The target was a protein containing a Rho termination factor N-terminal domain, and the sequence used may be only part of it.

Target sequence: MFILIKENIERRVEDSILKDKLIQDGFKLLEDKKNIDIENSTLEELKSLAKENDIEGYSKLKKDELIEKLNNI

Starting minibinder, 74 residues: SNITIELVPAGDSVDEKRARRLRRLLRRVADENPDGIISEKTNRRIVRAMRLAGFARVIFRDEDGDERTIFVPQ

Structure prediction before any mutation:
């Protein structure tokens, strides 16, 4: 089950293809935590992930700091 | 398809004539948009019609367990 929100519209869908289409249309996925193993990710992977999540100053953060911020999004 | 539409009143008073018009609009939107993706213009039309009829939200449910909820912004 995926839960997505865009403005005043909430969607609850089972189909991952429809979920991806909704994301393309501007919906934000609410229930999925990233299931990326953050503790085993490289520094570059963590920086890319932080950039995608609009974390300010991500390029200057150490690995431990990136993990901390990514766990609190 | 077999989509059910539930309207949730905002308060004590529902305009029944406008509610009937809203139900027709919602059915047409559901039929024309099987993936539930609607334009911003269509969303604004729905919200206006809901406000005028006295509803706070609408819930579309299909047989597959998918739900779509449109809220009237406060």
């Amino acid at each position: 089950m995926f839960i997505l929100i865009k403005e005043n519209i909430e969607r609850r869908v089972e189909d991952s293809i429809l979920k991806d289409k909704l994301i393309q249309d501007g919906f934000k996925l609410l229930e999925d935590k990233k299931n990326i193993d953050i503790e085993n990710s490289t520094l570059e992977e963590l920086k890319s992930l932080a950039k995608e999540n609009d974390i300010e100053g991500y390029s200057k953060l150490k690995k431990d700091e990136l993990i901390e911020k990514l766990n609190n999004i | 398809s077999n989509i059910t539409i539930e309207l949730v009143p905002a308060g004590d008073s529902v305009d029944e004539k406008r509610a009937r018009r809203l139900r027709r609009l919602l059915r047409r939107v559901a039929d024309e948009n099987p993936d539930g993706i609607i334009s911003e213009k269509t969303n604004r039309r729905i919200v206006r019609a809901m406000r005028l009829a006295g509803f706070a939200r609408v819930i579309f449910r299909d047989e597959d367990g998918d739900e779509r909820t449109i809220f009237v912004p406060q």

The site centred on an exposed strand edge and its flanking loops, from target Asn8 to Glu14. The binder's third strand paired with it through the backbones of Glu67, Thr69 and Phe71, while binder Ile37 rested against Lys21, Leu22 and Asp25 on a neighbouring target helix. All structures and binding effects here are computational judgements, not measurements.

## Mutant 1: Asn43Asp/Pro73Ala

Asn43Asp/Pro73Ala in the binder weakened predicted binding. Asn43, in the binder's second helix, had hydrogen-bonded to target Asn8 and touched Ile9, while the binder's loop residue Pro73 also leaned on that asparagine. The mutant could not be placed reliably, and either the added charge or the lost ring may have been responsible.

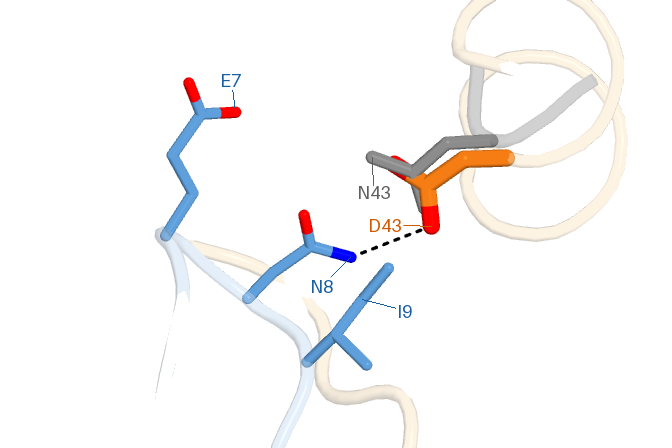
Asn43Asp near target Glu7, Asn8 and Ile9, with the old side chain gray, the new one orange and target residues blue. Throughout, dashed lines are the polar contacts of just the one model drawn; a bond that most other predictions lack is treated as absent in the text.

## Mutant 2: Glu67Trp/Ile70Thr

With the running best, still the starting design, as the baseline, Glu67Trp/Ile70Thr lowered predicted affinity. Binder Glu67 had paired with the backbone of target Arg12, whereas Ile70 only grazed target Asn8 and Ile9. No dependable complex emerged, perhaps because the bulky indole or the more polar threonine unsettled the pairing strand.

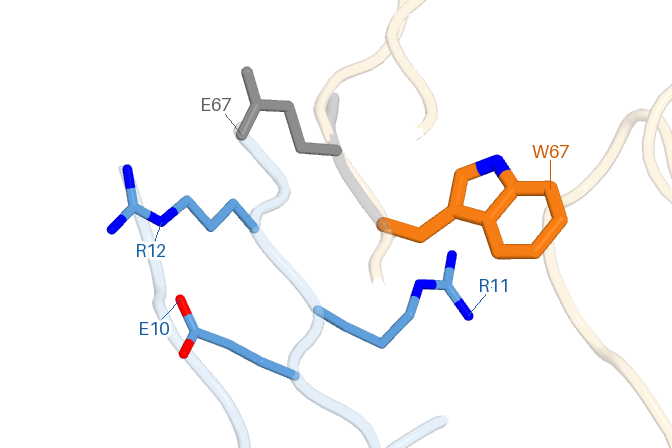
Glu67Trp beside target Glu10, Arg11 and Arg12.

## Mutant 3: Glu67Asp

Benchmarked against the running best, Glu67Asp ranked about equally for predicted binding and was not kept. The shorter acid preserved the backbone bond to target Arg12, suggesting that side-chain length mattered little here. Binder Ile37 lost contact with target Asp25 at no evident cost.

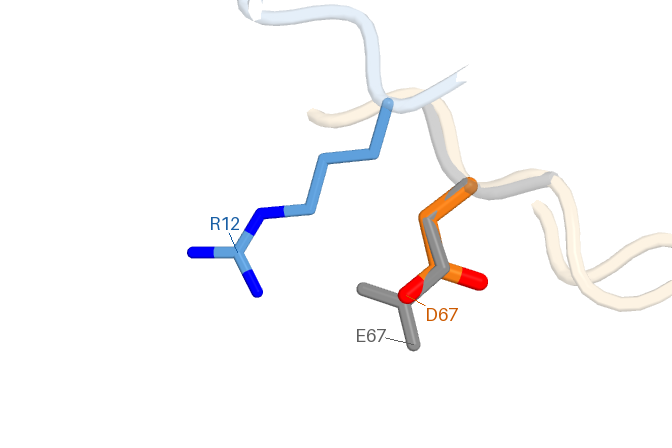
Glu67Asp opposite target Arg12.

## Mutant 4: Ile37Met/Asp66Tyr

Modelled binding deteriorated after Ile37Met/Asp66Tyr. Binder Ile37 had fitted against the target helix, and Asp66, on the pairing strand, had touched target Val13 and hydrogen-bonded to the Glu14 backbone. Either the longer methionine or the bulkier tyrosine might have disturbed these contacts, but the resulting arrangement was too uncertain to tell.

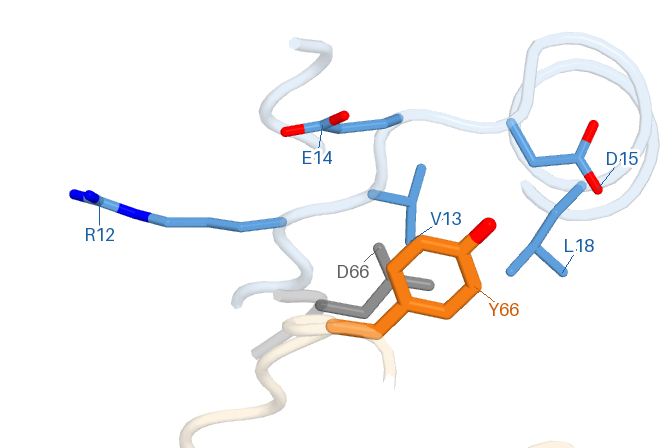
Asp66Tyr among target Arg12, Val13, Glu14, Asp15 and Leu18.

## Mutant 5: Glu63Ser

Swapped into the running best, Glu63Ser did not appreciably alter predicted binding and was set aside. This binder loop position made no lasting target contact with either side chain, so its charge appeared dispensable.

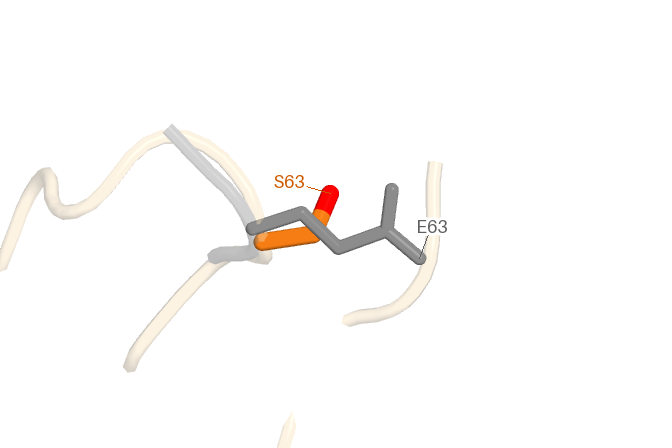
Glu63Ser, with no target residue near enough to draw.

## Mutant 6: Glu40Arg/Gly65Val

Glu40Arg/Gly65Val left computed binding about as it was. In the binder's second helix, Arg40 replaced a like-charge approach to target Glu7 with a salt bridge. Binder Val65 paired with the backbone of target Glu14, while binder Asp66 traded its bond there for a salt bridge with target Arg11. These exchanges brought no net benefit, and neither mutation was kept.

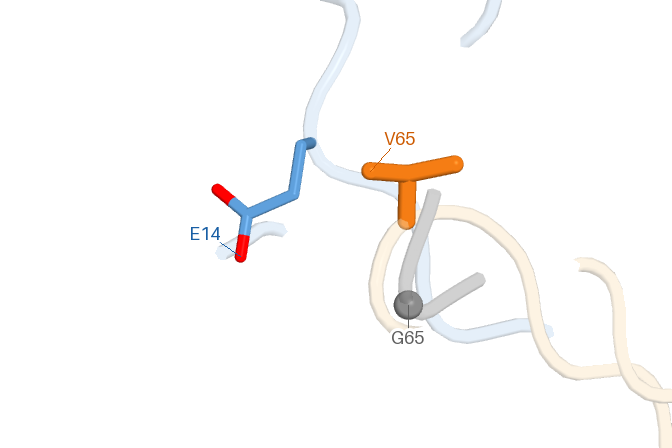
Gly65Val beside target Glu14.

## Mutant 7: Ile37Val/Gly65Ser

Relative to the running best, Ile37Val/Gly65Ser lowered expected affinity. Valine shortened the binder side chain that had met target Lys21, Leu22 and Asp25, and serine replaced a flexible strand glycine that had merely brushed target Met1 and Arg12. Without a trustworthy model of the complex, reduced packing and restricted backbone geometry both remained possible causes.

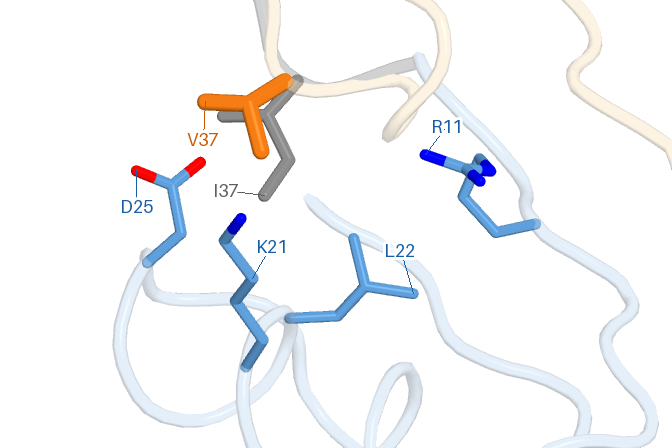
Ile37Val, laid onto the earlier design's pose, with target Arg11, Lys21, Leu22 and Asp25.

## Mutant 8: Gly36Asn/Glu67Pro

The Gly36Asn/Glu67Pro variant ranked below the running best for predicted binding. Both binder positions had made backbone hydrogen bonds, the loop glycine to target Arg11 and the glutamate to target Arg12. No clear binding mode remained. Proline lacks an amide hydrogen and generally disrupts strands, although losing glycine could also have contributed.

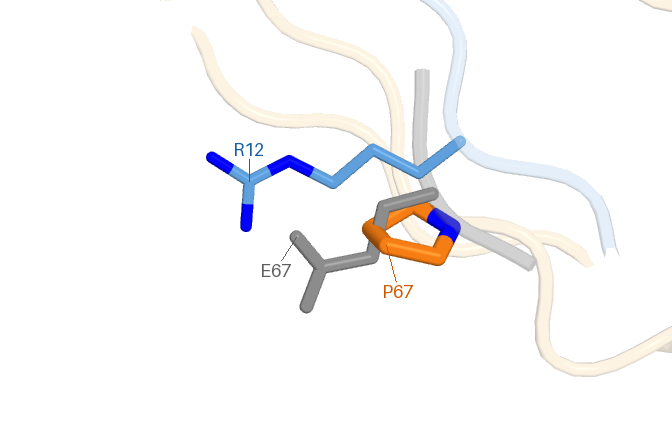
Glu67Pro opposite target Arg12.

## Mutant 9: Val47Ala/Glu67Ile

After Val47Ala/Glu67Ile, predicted binding deteriorated. Val47, in the binder's second helix, had scarcely reached target Asn8, and isoleucine should in principle allow backbone pairing with target Arg12. The mutant's placement was nevertheless uncertain, and the earlier contacts did not explain why.

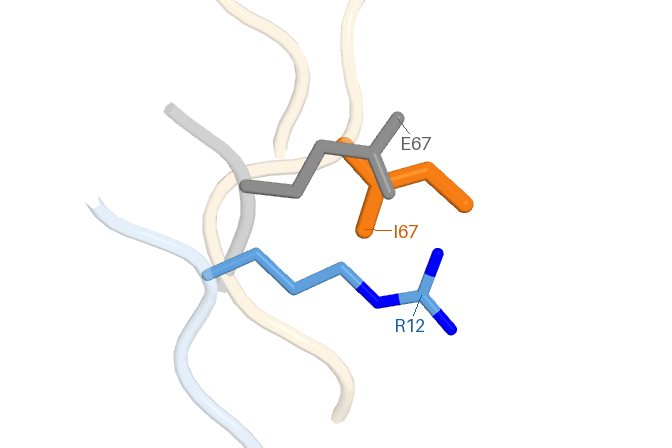
Glu67Ile next to target Arg12.

## Mutant 10: Arg68Met

Introduced into the running best, Arg68Met greatly boosted predicted binding and was carried forward. On the binder's pairing strand, Arg68 had pressed against target Arg11, bringing positive charges together. Methionine kept that packing and also reached target Ile9, although binder Ile37 lost contact with target Asp25. The gain probably came from removing repulsion while covering a nonpolar surface formed by the isoleucine and the arginine's hydrocarbon stem.

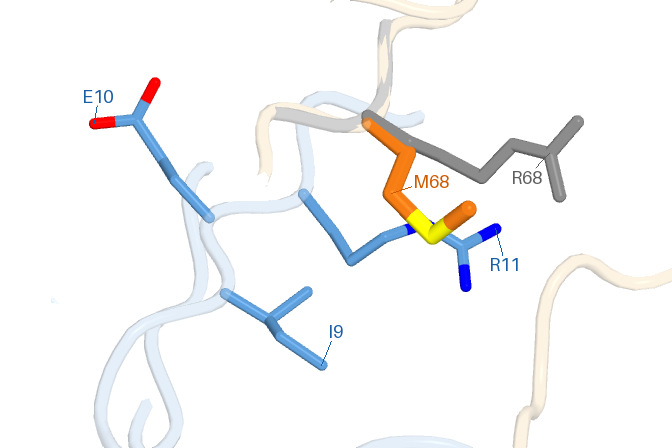
Arg68Met with target Ile9, Glu10 and Arg11.

## Mutant 11: Asn43Met/Glu67Gln

Asn43Met/Glu67Gln weakened the predicted binding of the new running best. Binder Met43 still touched target Ile9 but lost the hydrogen bond to Asn8, while binder Gln67 preserved pairing and packing with target Arg12. Binder Ile37 and Ile38 also lost contact with target Lys21 and Ile9, respectively. Position 43 looked the likelier cause, though it was never changed alone.

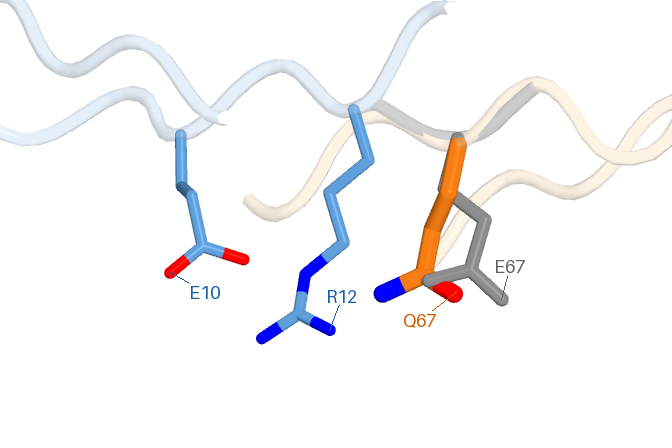
Glu67Gln near target Glu10 and Arg12.

## Mutant 12: Ile37Arg/Glu67Asp

With the running best as the baseline, Ile37Arg/Glu67Asp raised predicted affinity, and both mutations were kept. Binder Arg37 exchanged packing on target Leu22 for Leu18 and formed a salt bridge with Asp25, while staying against the like-charged Lys21. Binder Asp67 retained its contacts with target Arg12 but approached the acidic Glu10. Because Glu67Asp alone had been neutral, the new salt bridge was a plausible explanation, though that earlier comparison lacked binder Met68.

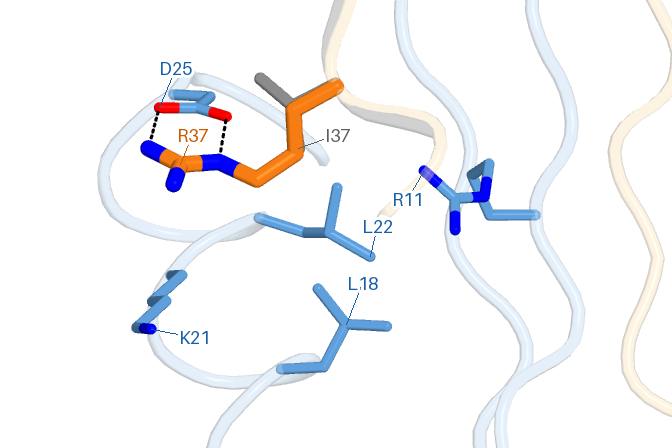
Ile37Arg, with the old binder laid onto the new pose, among target Arg11, Leu18, Lys21, Leu22 and Asp25.

## Mutant 13: Arg57Ala/Phe71Ala

Benchmarked against the running best, Arg57Ala/Phe71Ala ranked about equally for computed binding and was not adopted. Arg57, on the binder's second strand, had hydrogen-bonded to target Tyr58 and Ser59, and binder Phe71 had lain against target Asn8, Glu44 and Lys47. The alanines lost these contacts, but position 71 kept its backbone bonding to target Asn8. Apparently neither side chain was essential.

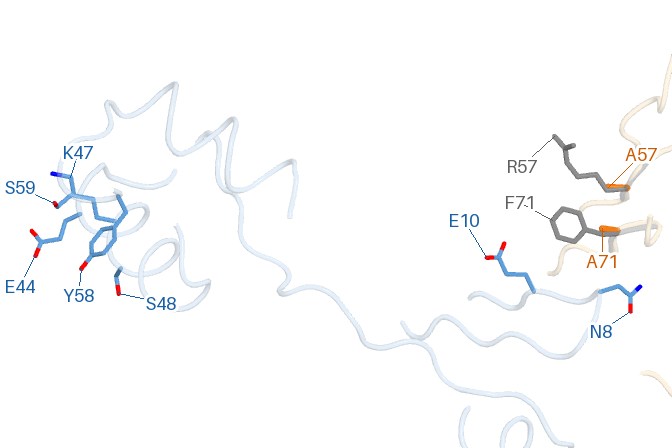
Phe71Ala and Arg57Ala with target Asn8, Glu44, Lys47, Tyr58 and Ser59.

## Mutant 14: Asp35Trp/Asp67Glu

Modelled binding deteriorated after Asp35Trp/Asp67Glu. In the binder loop, Trp35 lost the backbone hydrogen bond to target Arg11 and only skimmed it. Binder Glu67 held its contacts with target Arg12 and no longer sat close to Glu10. Elsewhere, binder Asn43 and Phe71 lost packing on target Ile9 and Asn8, respectively. Since the acids at 67 had earlier been interchangeable, tryptophan seemed the likelier cause.

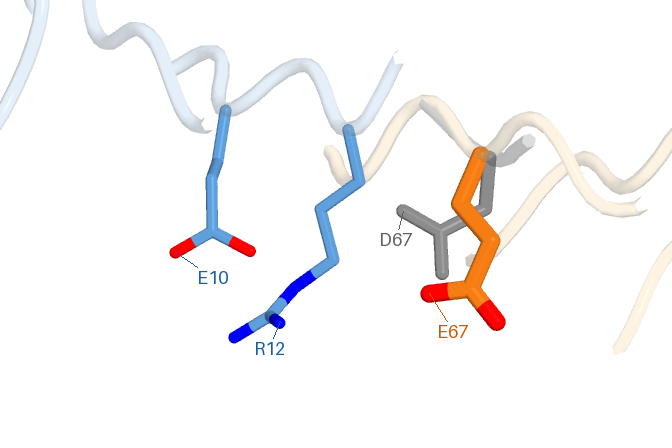
Asp67Glu beside target Glu10 and Arg12.

## Mutant 15: Gly65Asn/Met68His

Swapped into the running best, Gly65Asn/Met68His severely impaired predicted binding. Binder Gly65 had hardly met target Met1, whereas Met68 had covered target Ile9 and Arg11. No reliable complex was obtained. Rigid, polar histidine probably suited that patch less than methionine did, although the glycine replacement could have shared the blame.

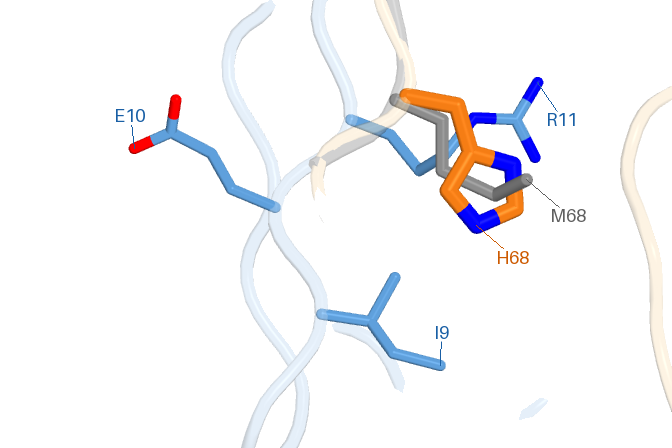
Met68His with target Ile9, Glu10 and Arg11.

## Mutant 16: Asp35Thr/Asp66Ile

Asp35Thr/Asp66Ile in the binder greatly weakened predicted binding. Binder Thr35 kept the backbone bond to target Arg11, while Ile66 still touched target Val13 but lost the hydrogen bond to the Glu14 backbone. That modest contact change did not fully explain so large a drop. Removing negative charge near target Arg11 may have added to it.

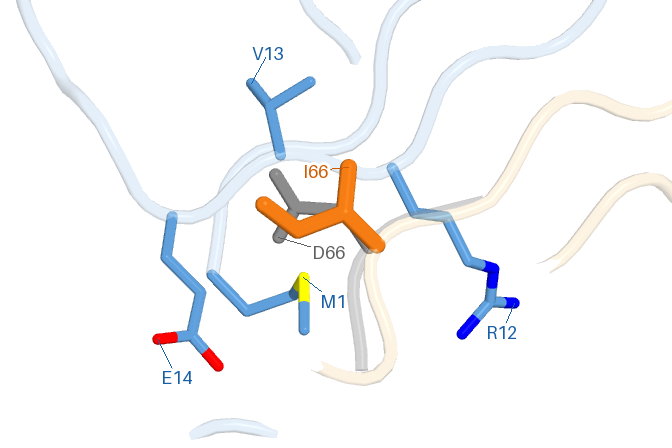
Asp66Ile among target Met1, Arg12, Val13 and Glu14.

## The final design

The overall best was mutant 12, which carried Ile37Arg/Glu67Asp/Arg68Met and ranked far above the start for predicted binding, with a confidently modelled interface.

Final sequence: SNITIELVPAGDSVDEKRARRLRRLLRRVADENPDGRISEKTNRRIVRAMRLAGFARVIFRDEDGDDMTIFVPQ

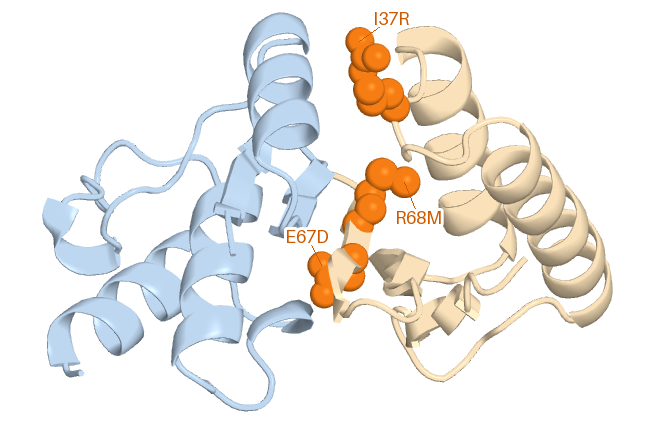
The final complex, with the target pale blue, the binder pale orange and side chains that differ from the start as orange spheres.

## What this target wants

The predictions favoured a binder strand whose backbone at 67, 69 and 71 paired with target Arg12, Glu10 and Asn8. The clearest side-chain preference was for flexible, nonpolar methionine at binder position 68, over target Ile9 and Arg11. Arginine at binder position 37, reaching target Asp25, was a probable further benefit.

Paired mutations more tentatively supported keeping binder Asn43 for its hydrogen bond to target Asn8, binder Asp66 for its bond to the target Glu14 backbone, and Asp35 and Gly36 in the binder loop beside target Arg11. Either acid served at binder position 67, while the side chains at 57, 63 and 71 tolerated trimming.

The predictions argued most directly against arginine at binder position 68, next to the target's own arginine. Histidine there, tryptophan at 35, hydrophobic replacements at 66 and non-acidic residues at 67 also warranted caution, though each was tried only alongside another mutation.